Side-chain preferences of a nanobody against a bacterial cytoplasmic protein

The target was a bacterial cytoplasmic protein, or possibly one domain of it: MFKDKTVAAEISALMLEIGAKLDNSVSLVQKSCDESELNTYRSAVGEIMGRMLIDIMNPIYKQHSELKPEQLS

The starting binder was a 123-residue nanobody: EVQLLESGGGEVQPGGSLRLSCAASGFTDGISITSWYRQAPGKQREWVSTIGSFGVTDWAESVKGRFTISRDNAKNTLYLQMSSLRAEDTAVYYCAKTVFDLTFGLAGQETYWGQGTLVTVKP

Modelled complex:
Amino acid sequence: MFKDKTVAAEISALMLEIGAKLDNSVSLVQKSCDESELNTYRSAVGEIMGRMLIDIMNPIYKQHSELKPEQLS
Amino acid sequence: EVQLLESGGGEVQPGGSLRLSCAASGFTDGISITSWYRQAPGKQREWVSTIGSFGVTDWAESVKGRFTISRDNAKNTLYLQMSSLRAEDTAVYYCAKTVFDLTFGLAGQETYWGQGTLVTVKP
Repeated sequence: MFKDKTVAAEISALMLEIGAKLDNSVSLVQKSCDESELNTYRSAVGEIMGRMLIDIMNPIYKQHSELKPEQLS
Repeated sequence: EVQLLESGGGEVQPGGSLRLSCAASGFTDGISITSWYRQAPGKQREWVSTIGSFGVTDWAESVKGRFTISRDNAKNTLYLQMSSLRAEDTAVYYCAKTVFDLTFGLAGQETYWGQGTLVTVKP
């Protein structure tokens, strides 16, 4: 995805920023809400993050492997 | 077969340090959230620290500034570095990994637990 490495790098950076904000939101719910609300919210966020990884990020890193960050497993 | 194995627990004096490890095996690649929890005798299990899927870390207020969570993706290992240990930190510490199977949407969330490792802080 994205032949242009500059575009690929900018979109990868955006996905990482969004991913970090989603991580922070799960932490908020962990601290502030009961287990039922955490489980429901975390499942929804997990689906969103999974789609970001599979449909956007992994296609970028397949073509531009040097952009893949260490914090992703 | 998925597995989480904690290690590194033991007996320590107040103010001491320990590093707990959690080795993960059998998990497929994907997004996951990994955490440490603890359970003291006679108390409910409580959350200690988490690394989110994109690497953001956070802590319960009771351990903030004293515990550090990290992971080594090449070894599939999660760590909890504990310092400035206190008697109230005595507990069984559990590693937990939450994974997401997108085939099942919201129903695809699963959390796996290790067997626990005992940390005892002596008076």

The site was largely helical. The binder's CDR2 hydrogen-bonded through its backbone to the target's Asp23, beside a nonpolar patch that included Leu16, Met49, Leu53, Met57 and Leu72. CDR1 met part of that patch, and CDR3 lay along the target helix from Asn39 to Ile54. Numbering is sequential along each chain and follows no antibody scheme. All structures and outcomes here are computed predictions that have not been verified by experiment.

The first variant combined Gly55Tyr in CDR2 with Thr98Tyr in CDR3. Gly55 had made a backbone hydrogen bond to the target's Asp23, and Thr98 had rested against its Arg42. The pair gave a predicted gain and became the running best. Tyr55 kept the backbone bond, lay against the target's Gln71 and hydrogen-bonded to that residue's backbone. Tyr98 stayed on Arg42, while the binder's Leu106 lost contact with the target's Ser43 and Ala44. Reaching Gln71 plausibly helped, although neither mutation was tested alone.

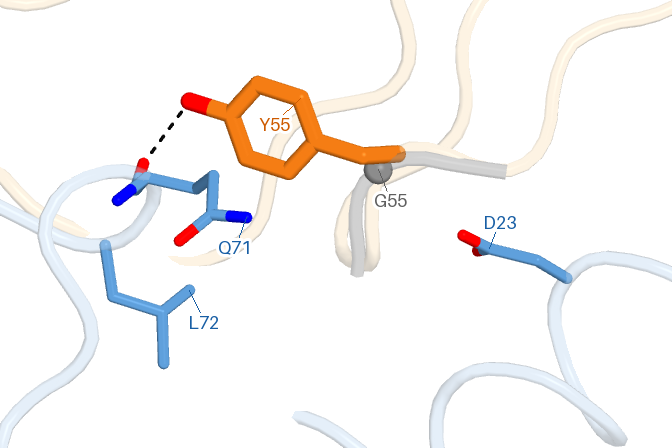
Gly55Tyr is shown with target Asp23, Gln71 and Leu72, with the old side chain in gray, the new one in orange and target residues in blue. Here and below, any dashes link polar atoms that lie close in one sampled model; a bond that most other predictions lack is treated as absent in the text.

Asp58Tyr changed a CDR2 residue that had touched the target's Ser27 and formed a salt bridge with its Lys31. Predicted affinity decreased sharply, and Asp58 was retained. The variant could not be placed reliably on the target. A bulky, neutral ring cannot replace the charge pairing with lysine, and it may also have crowded the helix.

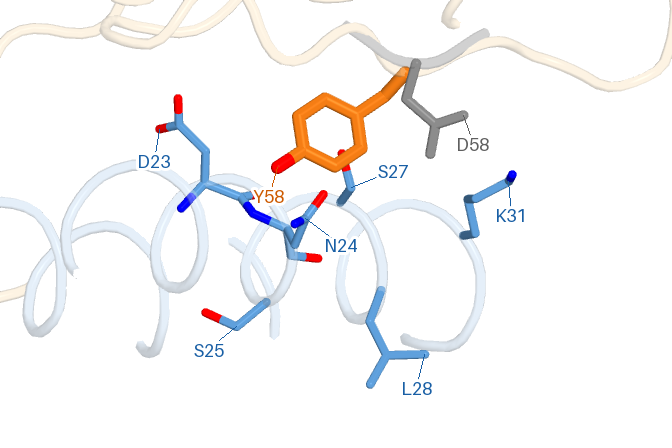
Asp58Tyr is overlaid on the earlier design's pose, with target Asp23, Asn24, Ser27 and Lys31.

Gly52Pro altered a CDR2 glycine that had only grazed the target's Asp23. This variant badly underperformed the running best in silico and was dropped. No dependable bound structure emerged. Proline restricts the backbone, so it may have distorted the adjoining turn that held Asp23.

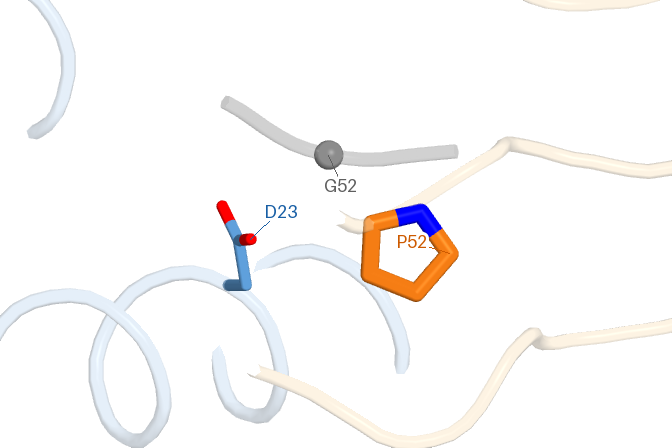
Gly52Pro is superimposed on the earlier design's pose beside target Asp23.

Ile31Met in CDR1 came together with Val56Tyr in CDR2. Ile31 had leaned on the target's Met49 and Leu53, while Val56 had covered its Ala20, Asp23 and Asn24 and made a backbone bond to Asp23. The result was a large predicted loss, and neither mutation was kept. With the binding mode uncertain, the cause could not be assigned, but either the longer methionine or the much larger tyrosine might have fitted poorly where a compact, branched side chain had sat.

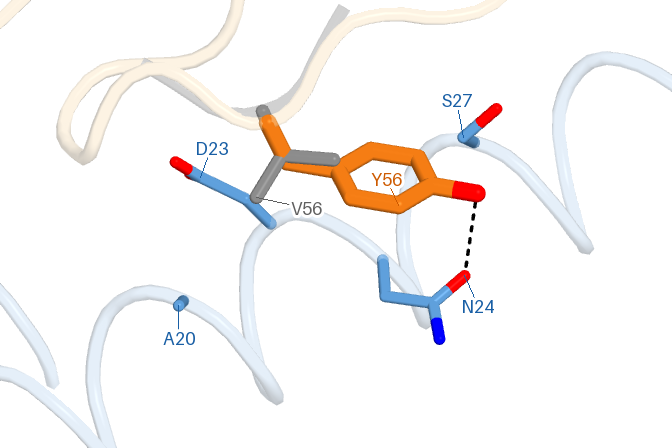
Val56Tyr appears with target Ala20, Asp23, Asn24 and Ser27.

Val56Gly removed that same valine side chain from the target's Ala20, Asp23 and Asn24, and Leu106Thr changed a CDR3 residue then in marginal contact with its Glu47. The variant was expected to be a weaker binder and was set aside. Gly56 retained only the backbone bond, Thr106 had no stable partner, and the binder's Phe54 no longer pressed on Asp23. Reduced packing may have outweighed small additions elsewhere, including a hydrogen bond from framework Tyr37 to the target's Gln30, but the mutations' separate costs were unknown.

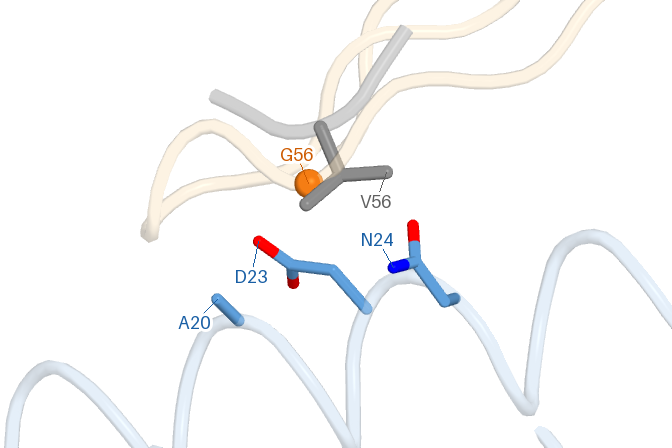
Val56Gly is drawn with target Ala20, Asp23 and Asn24.

Ser53Phe replaced a CDR2 serine that had touched the target's Met49 and bonded through its backbone to Asp23. Predicted affinity increased, making this the running best. Phe53 preserved the backbone bond and settled against the target's Leu53 and Leu72. Elsewhere, the binder's Ile31 gained contact with target Gly50, and its Leu102 lost contact with target Arg51. As the only mutation, Ser53Phe could be credited with the gain, probably because its ring buried leucine surface that a small polar side chain could not cover.

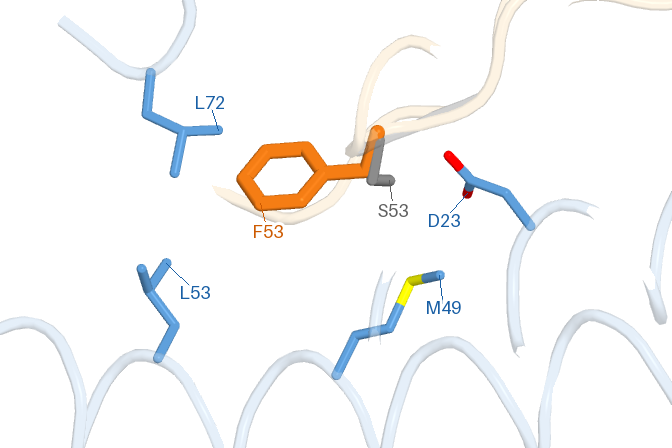
Ser53Phe is shown among target Asp23, Met49, Leu53 and Leu72.

The next variant paired Ile33Pro with Gly52Asp. Ile33, in CDR1, had contacted the target's Val26 and Arg42, and Gly52 had sat at the edge of its Asp23. A steep predicted loss left the running best unchanged. The model found no convincing complex. Aspartate may have been repelled by Asp23 or lacked room at a glycine position, and proline may have bent CDR1.

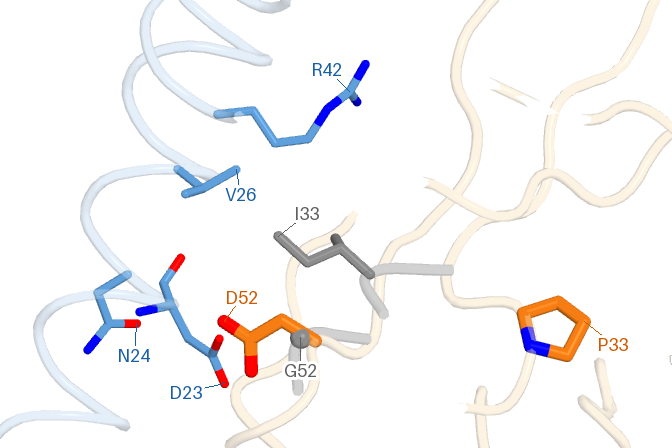
Gly52Asp and Ile33Pro are overlaid on the earlier design's pose, with target Asp23, Asn24, Val26 and Arg42.

Val56Gly was then tried with Phe100Leu. Val56 had lain against the target's Ala20 and Asp23, and Phe100, in CDR3, against its Gly46 and Glu47. Predicted affinity was essentially unchanged, and the mutations were not adopted. Gly56 kept its backbone bond and Leu100 still covered Gly46. The binder also gained a hydrogen bond from Thr50 to target Gln30 and a contact from Leu106 to target Glu47, while its Leu102 left target Gly50. Valine therefore seemed dispensable in this setting, suggesting that the earlier loss with Gly56 depended on Leu106Thr or on the surrounding sequence.

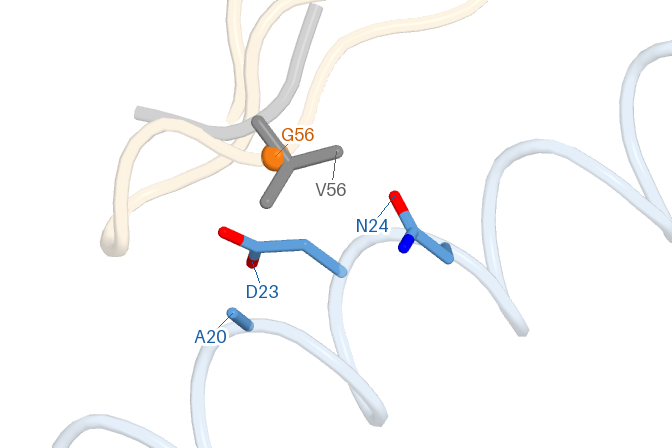
Val56Gly is pictured beside target Ala20, Asp23 and Asn24.

Another variant joined Val56Tyr to Gln109Arg. The valine had contacted the target's Ala20 and Asp23, and Gln109, in CDR3, had hydrogen-bonded to its Ser43. This was expected to be a much weaker binder and was discarded. Yet Tyr56, though it left Ala20, reached the target's Ser27 and hydrogen-bonded to its Asn24, while Arg109 traded the Ser43 hydrogen bond for a salt bridge with target Glu47. These contacts did not explain so large a loss.

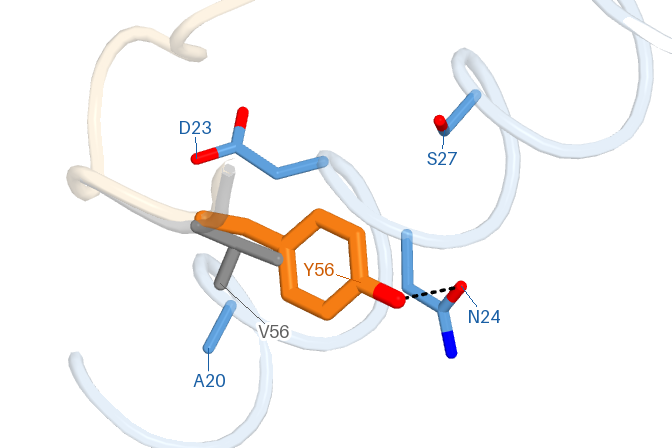
Val56Tyr is displayed with target Ala20, Asp23, Asn24 and Ser27.

Tyr98Asp and Leu102Gln both lay in CDR3, where Tyr98 had rested on the target's Arg42 and Leu102 on its Gly50 and Ile54. The variant underperformed in silico and was not carried forward. Asp98 formed a salt bridge with Arg42, and Gln102 kept the leucine's neighbours. One possible cost was placing a polar amide on nonpolar surface, which a salt bridge competing with water might not repay.

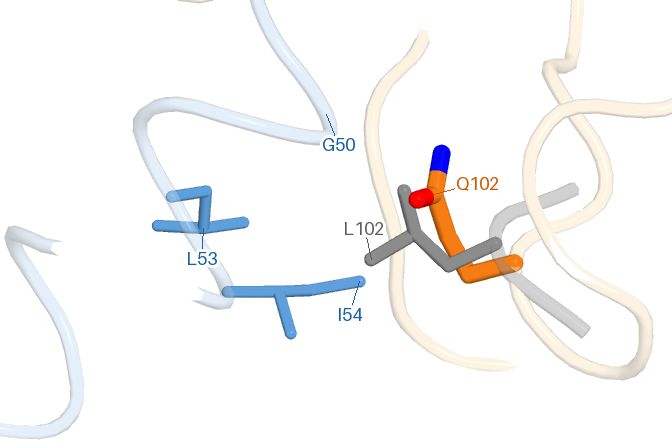
Leu102Gln is shown with target Gly50, Leu53 and Ile54.

Phe53Met and Phe54His changed adjacent CDR2 rings. Phe53 had touched the target's Leu53 and Leu72, and Phe54 its Leu16, Gly19, Met49 and Met57, with both backbones bonded to Asp23. Predicted affinity fell greatly, so both phenylalanines stayed. No trustworthy bound arrangement was obtained. The more polar histidine probably suited the hydrophobic patch poorly, although losing the ring at position 53 could also have contributed.

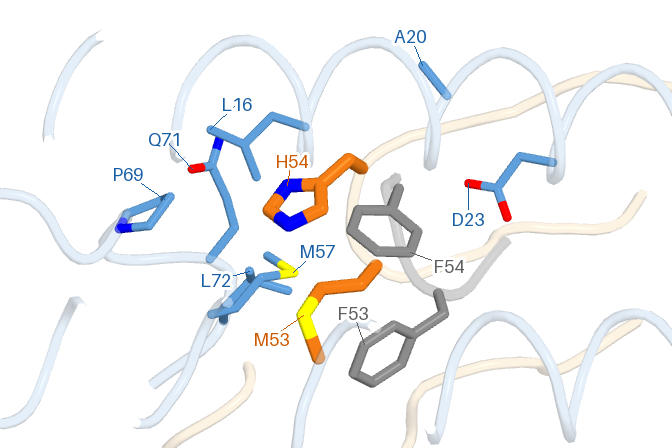
Phe53Met and Phe54His are superimposed on the earlier design's pose, with target residues including Leu16, Asp23, Met57 and Leu72.

Tyr55Thr was combined with Tyr98Thr, which restored the starting residue at position 98. Tyr55 had contacted the target's Gln71 and hydrogen-bonded to both it and Asp23, while Tyr98 had lain on its Arg42. The variant outperformed the running best in silico and replaced it. Thr55 kept the Asp23 bond and still touched Gln71 without hydrogen-bonding to it, and Thr98 remained on Arg42. The binder's Asn73 gained a bond to the backbone of target Ser73, while its Gln109 lost one to target Ser43. Smaller side chains apparently sufficed for the packing, but the gain could not be assigned to either mutation.

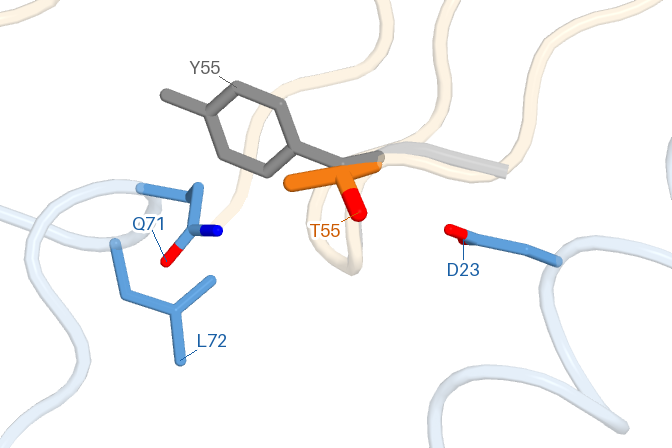
Tyr55Thr appears beside target Asp23, Gln71 and Leu72.

Ile31Leu was accompanied by Thr111Tyr in CDR3. Ile31 had fitted against the target's Met49, Gly50 and Leu53, whereas Thr111 had only brushed its Arg42. A large predicted loss followed, and both mutations were dropped. Leu31 kept Met49 but exchanged the other partners for target Gly46, and Tyr111 made little contact. The binder's Asn73, Leu102 and Leu106 also lost interactions. Isoleucine's particular branching may have mattered, though an indirect effect of the tyrosine remained possible.

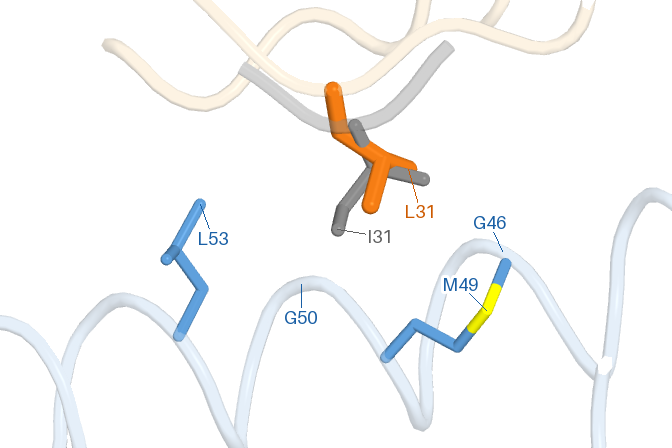
Ile31Leu is drawn among target Gly46, Met49, Gly50 and Leu53.

Phe100Gly and Leu106Arg altered CDR3. In the running best, Phe100 had covered the target's Arg42 and Gly46, and Leu106 had lain over its Ser43, Ala44 and Glu47, with backbone bonds to Ser43 and Glu47. The variant was expected to bind far more weakly and was not kept. Its position on the target was unresolved. Glycine probably left the helix uncovered and loosened the loop, and arginine may have been a poor substitute for leucine despite the nearby glutamate.

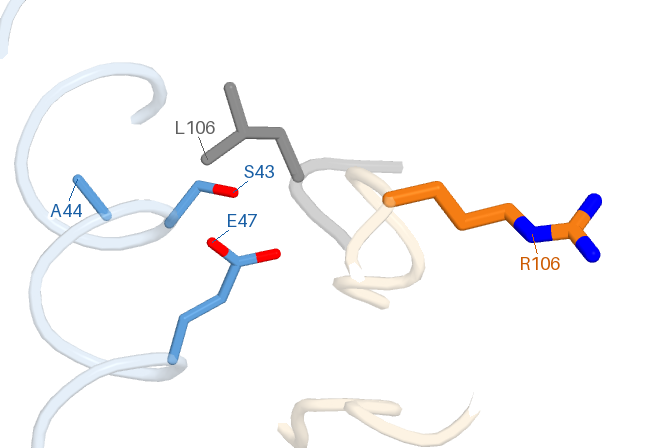
Leu106Arg is overlaid on the earlier design's pose, with target Ser43, Ala44 and Glu47.

Phe54Gln was tested with Gln109Tyr. Phe54 had nestled among the target's Leu16, Gly19, Asp23, Met49, Met57 and Leu72, and Gln109 had hydrogen-bonded to its Arg42 and the backbones of Asn39 and Ser43. Predicted affinity decreased steeply, and the running best stood. The model gave no reliable placement. As with histidine, a polar residue at position 54 may have sacrificed hydrophobic burial, while tyrosine may have disrupted the bonds made by Gln109.

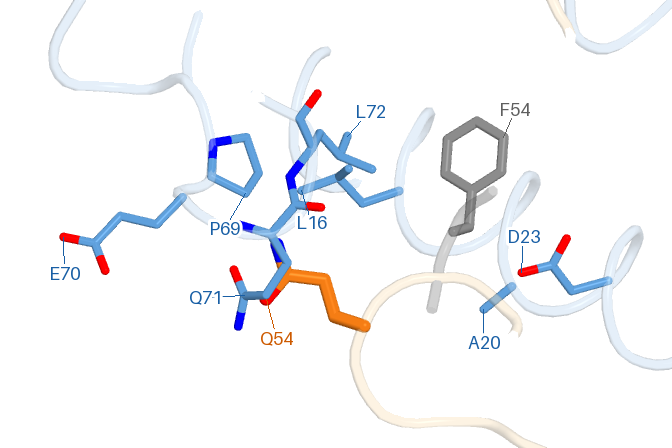
Phe54Gln is laid over the earlier design's pose, with target residues including Leu16, Ala20, Asp23 and Leu72.

Asp58Glu came with Gly105His in CDR3. Asp58 had touched the target's Ser27 and paired with its Lys31, and Gly105 had skimmed its Glu47. The outcome was a predicted loss, so neither was adopted. Glu58 preserved the salt bridge and packing, and His105 scarcely met Glu47, but the binder's Leu106 lost its packing against the target's Ser43, Ala44 and Glu47. Replacing the neighbouring glycine may have reshaped CDR3, although a cost from the longer acid could not be excluded.

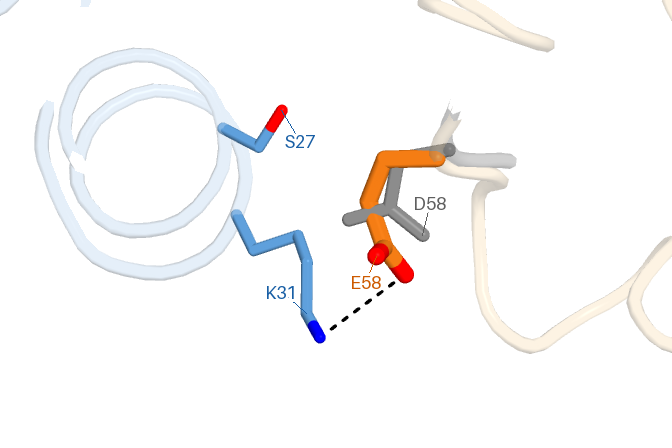
Asp58Glu is shown with target Ser27 and Lys31.

The overall best design differed from the start by Ser53Phe and Gly55Thr, and was expected to be a much stronger binder, with a confidently modelled interface: EVQLLESGGGEVQPGGSLRLSCAASGFTDGISITSWYRQAPGKQREWVSTIGFFTVTDWAESVKGRFTISRDNAKNTLYLQMSSLRAEDTAVYYCAKTVFDLTFGLAGQETYWGQGTLVTVKP

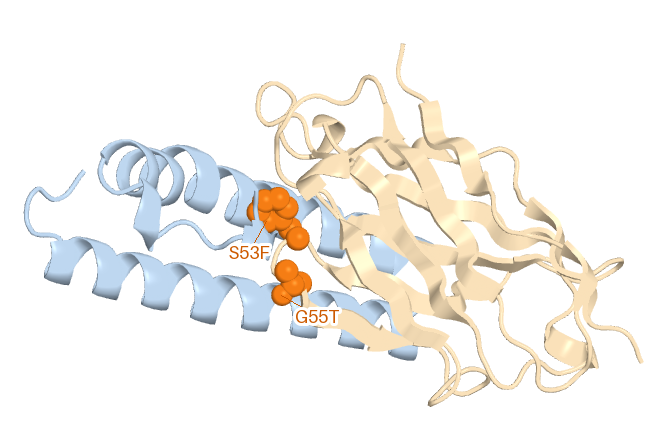
The whole final complex is shown with the target in pale blue, the binder in pale orange and the side chains that differ from the start as orange spheres.

Taken together, the predictions favored a binder whose CDR2 backbone, from position 53 to 56, held the target's Asp23 while Phe53 and Phe54 covered the adjacent nonpolar patch. Around that core they favored glycine at 52, threonine at 55, a compact residue at 56, aspartate at 58 facing target Lys31, and isoleucines at 31 and 33. In CDR3 they favored Thr98 beside target Arg42, hydrophobic side chains at 100, 102 and 106 along the helix, and Gln109 for hydrogen bonding. The clearest things to avoid were proline at 52 and tyrosine at 58. Paired mutations also argued, less directly, against polar residues at 54 or 102, tyrosine at 56, replacing Ile31 or Gln109, and stripping the side chain from 100. An added salt bridge was no assurance of a predicted gain, and the best-supported improvement came from covering nonpolar target surface while keeping the backbone bonds to Asp23.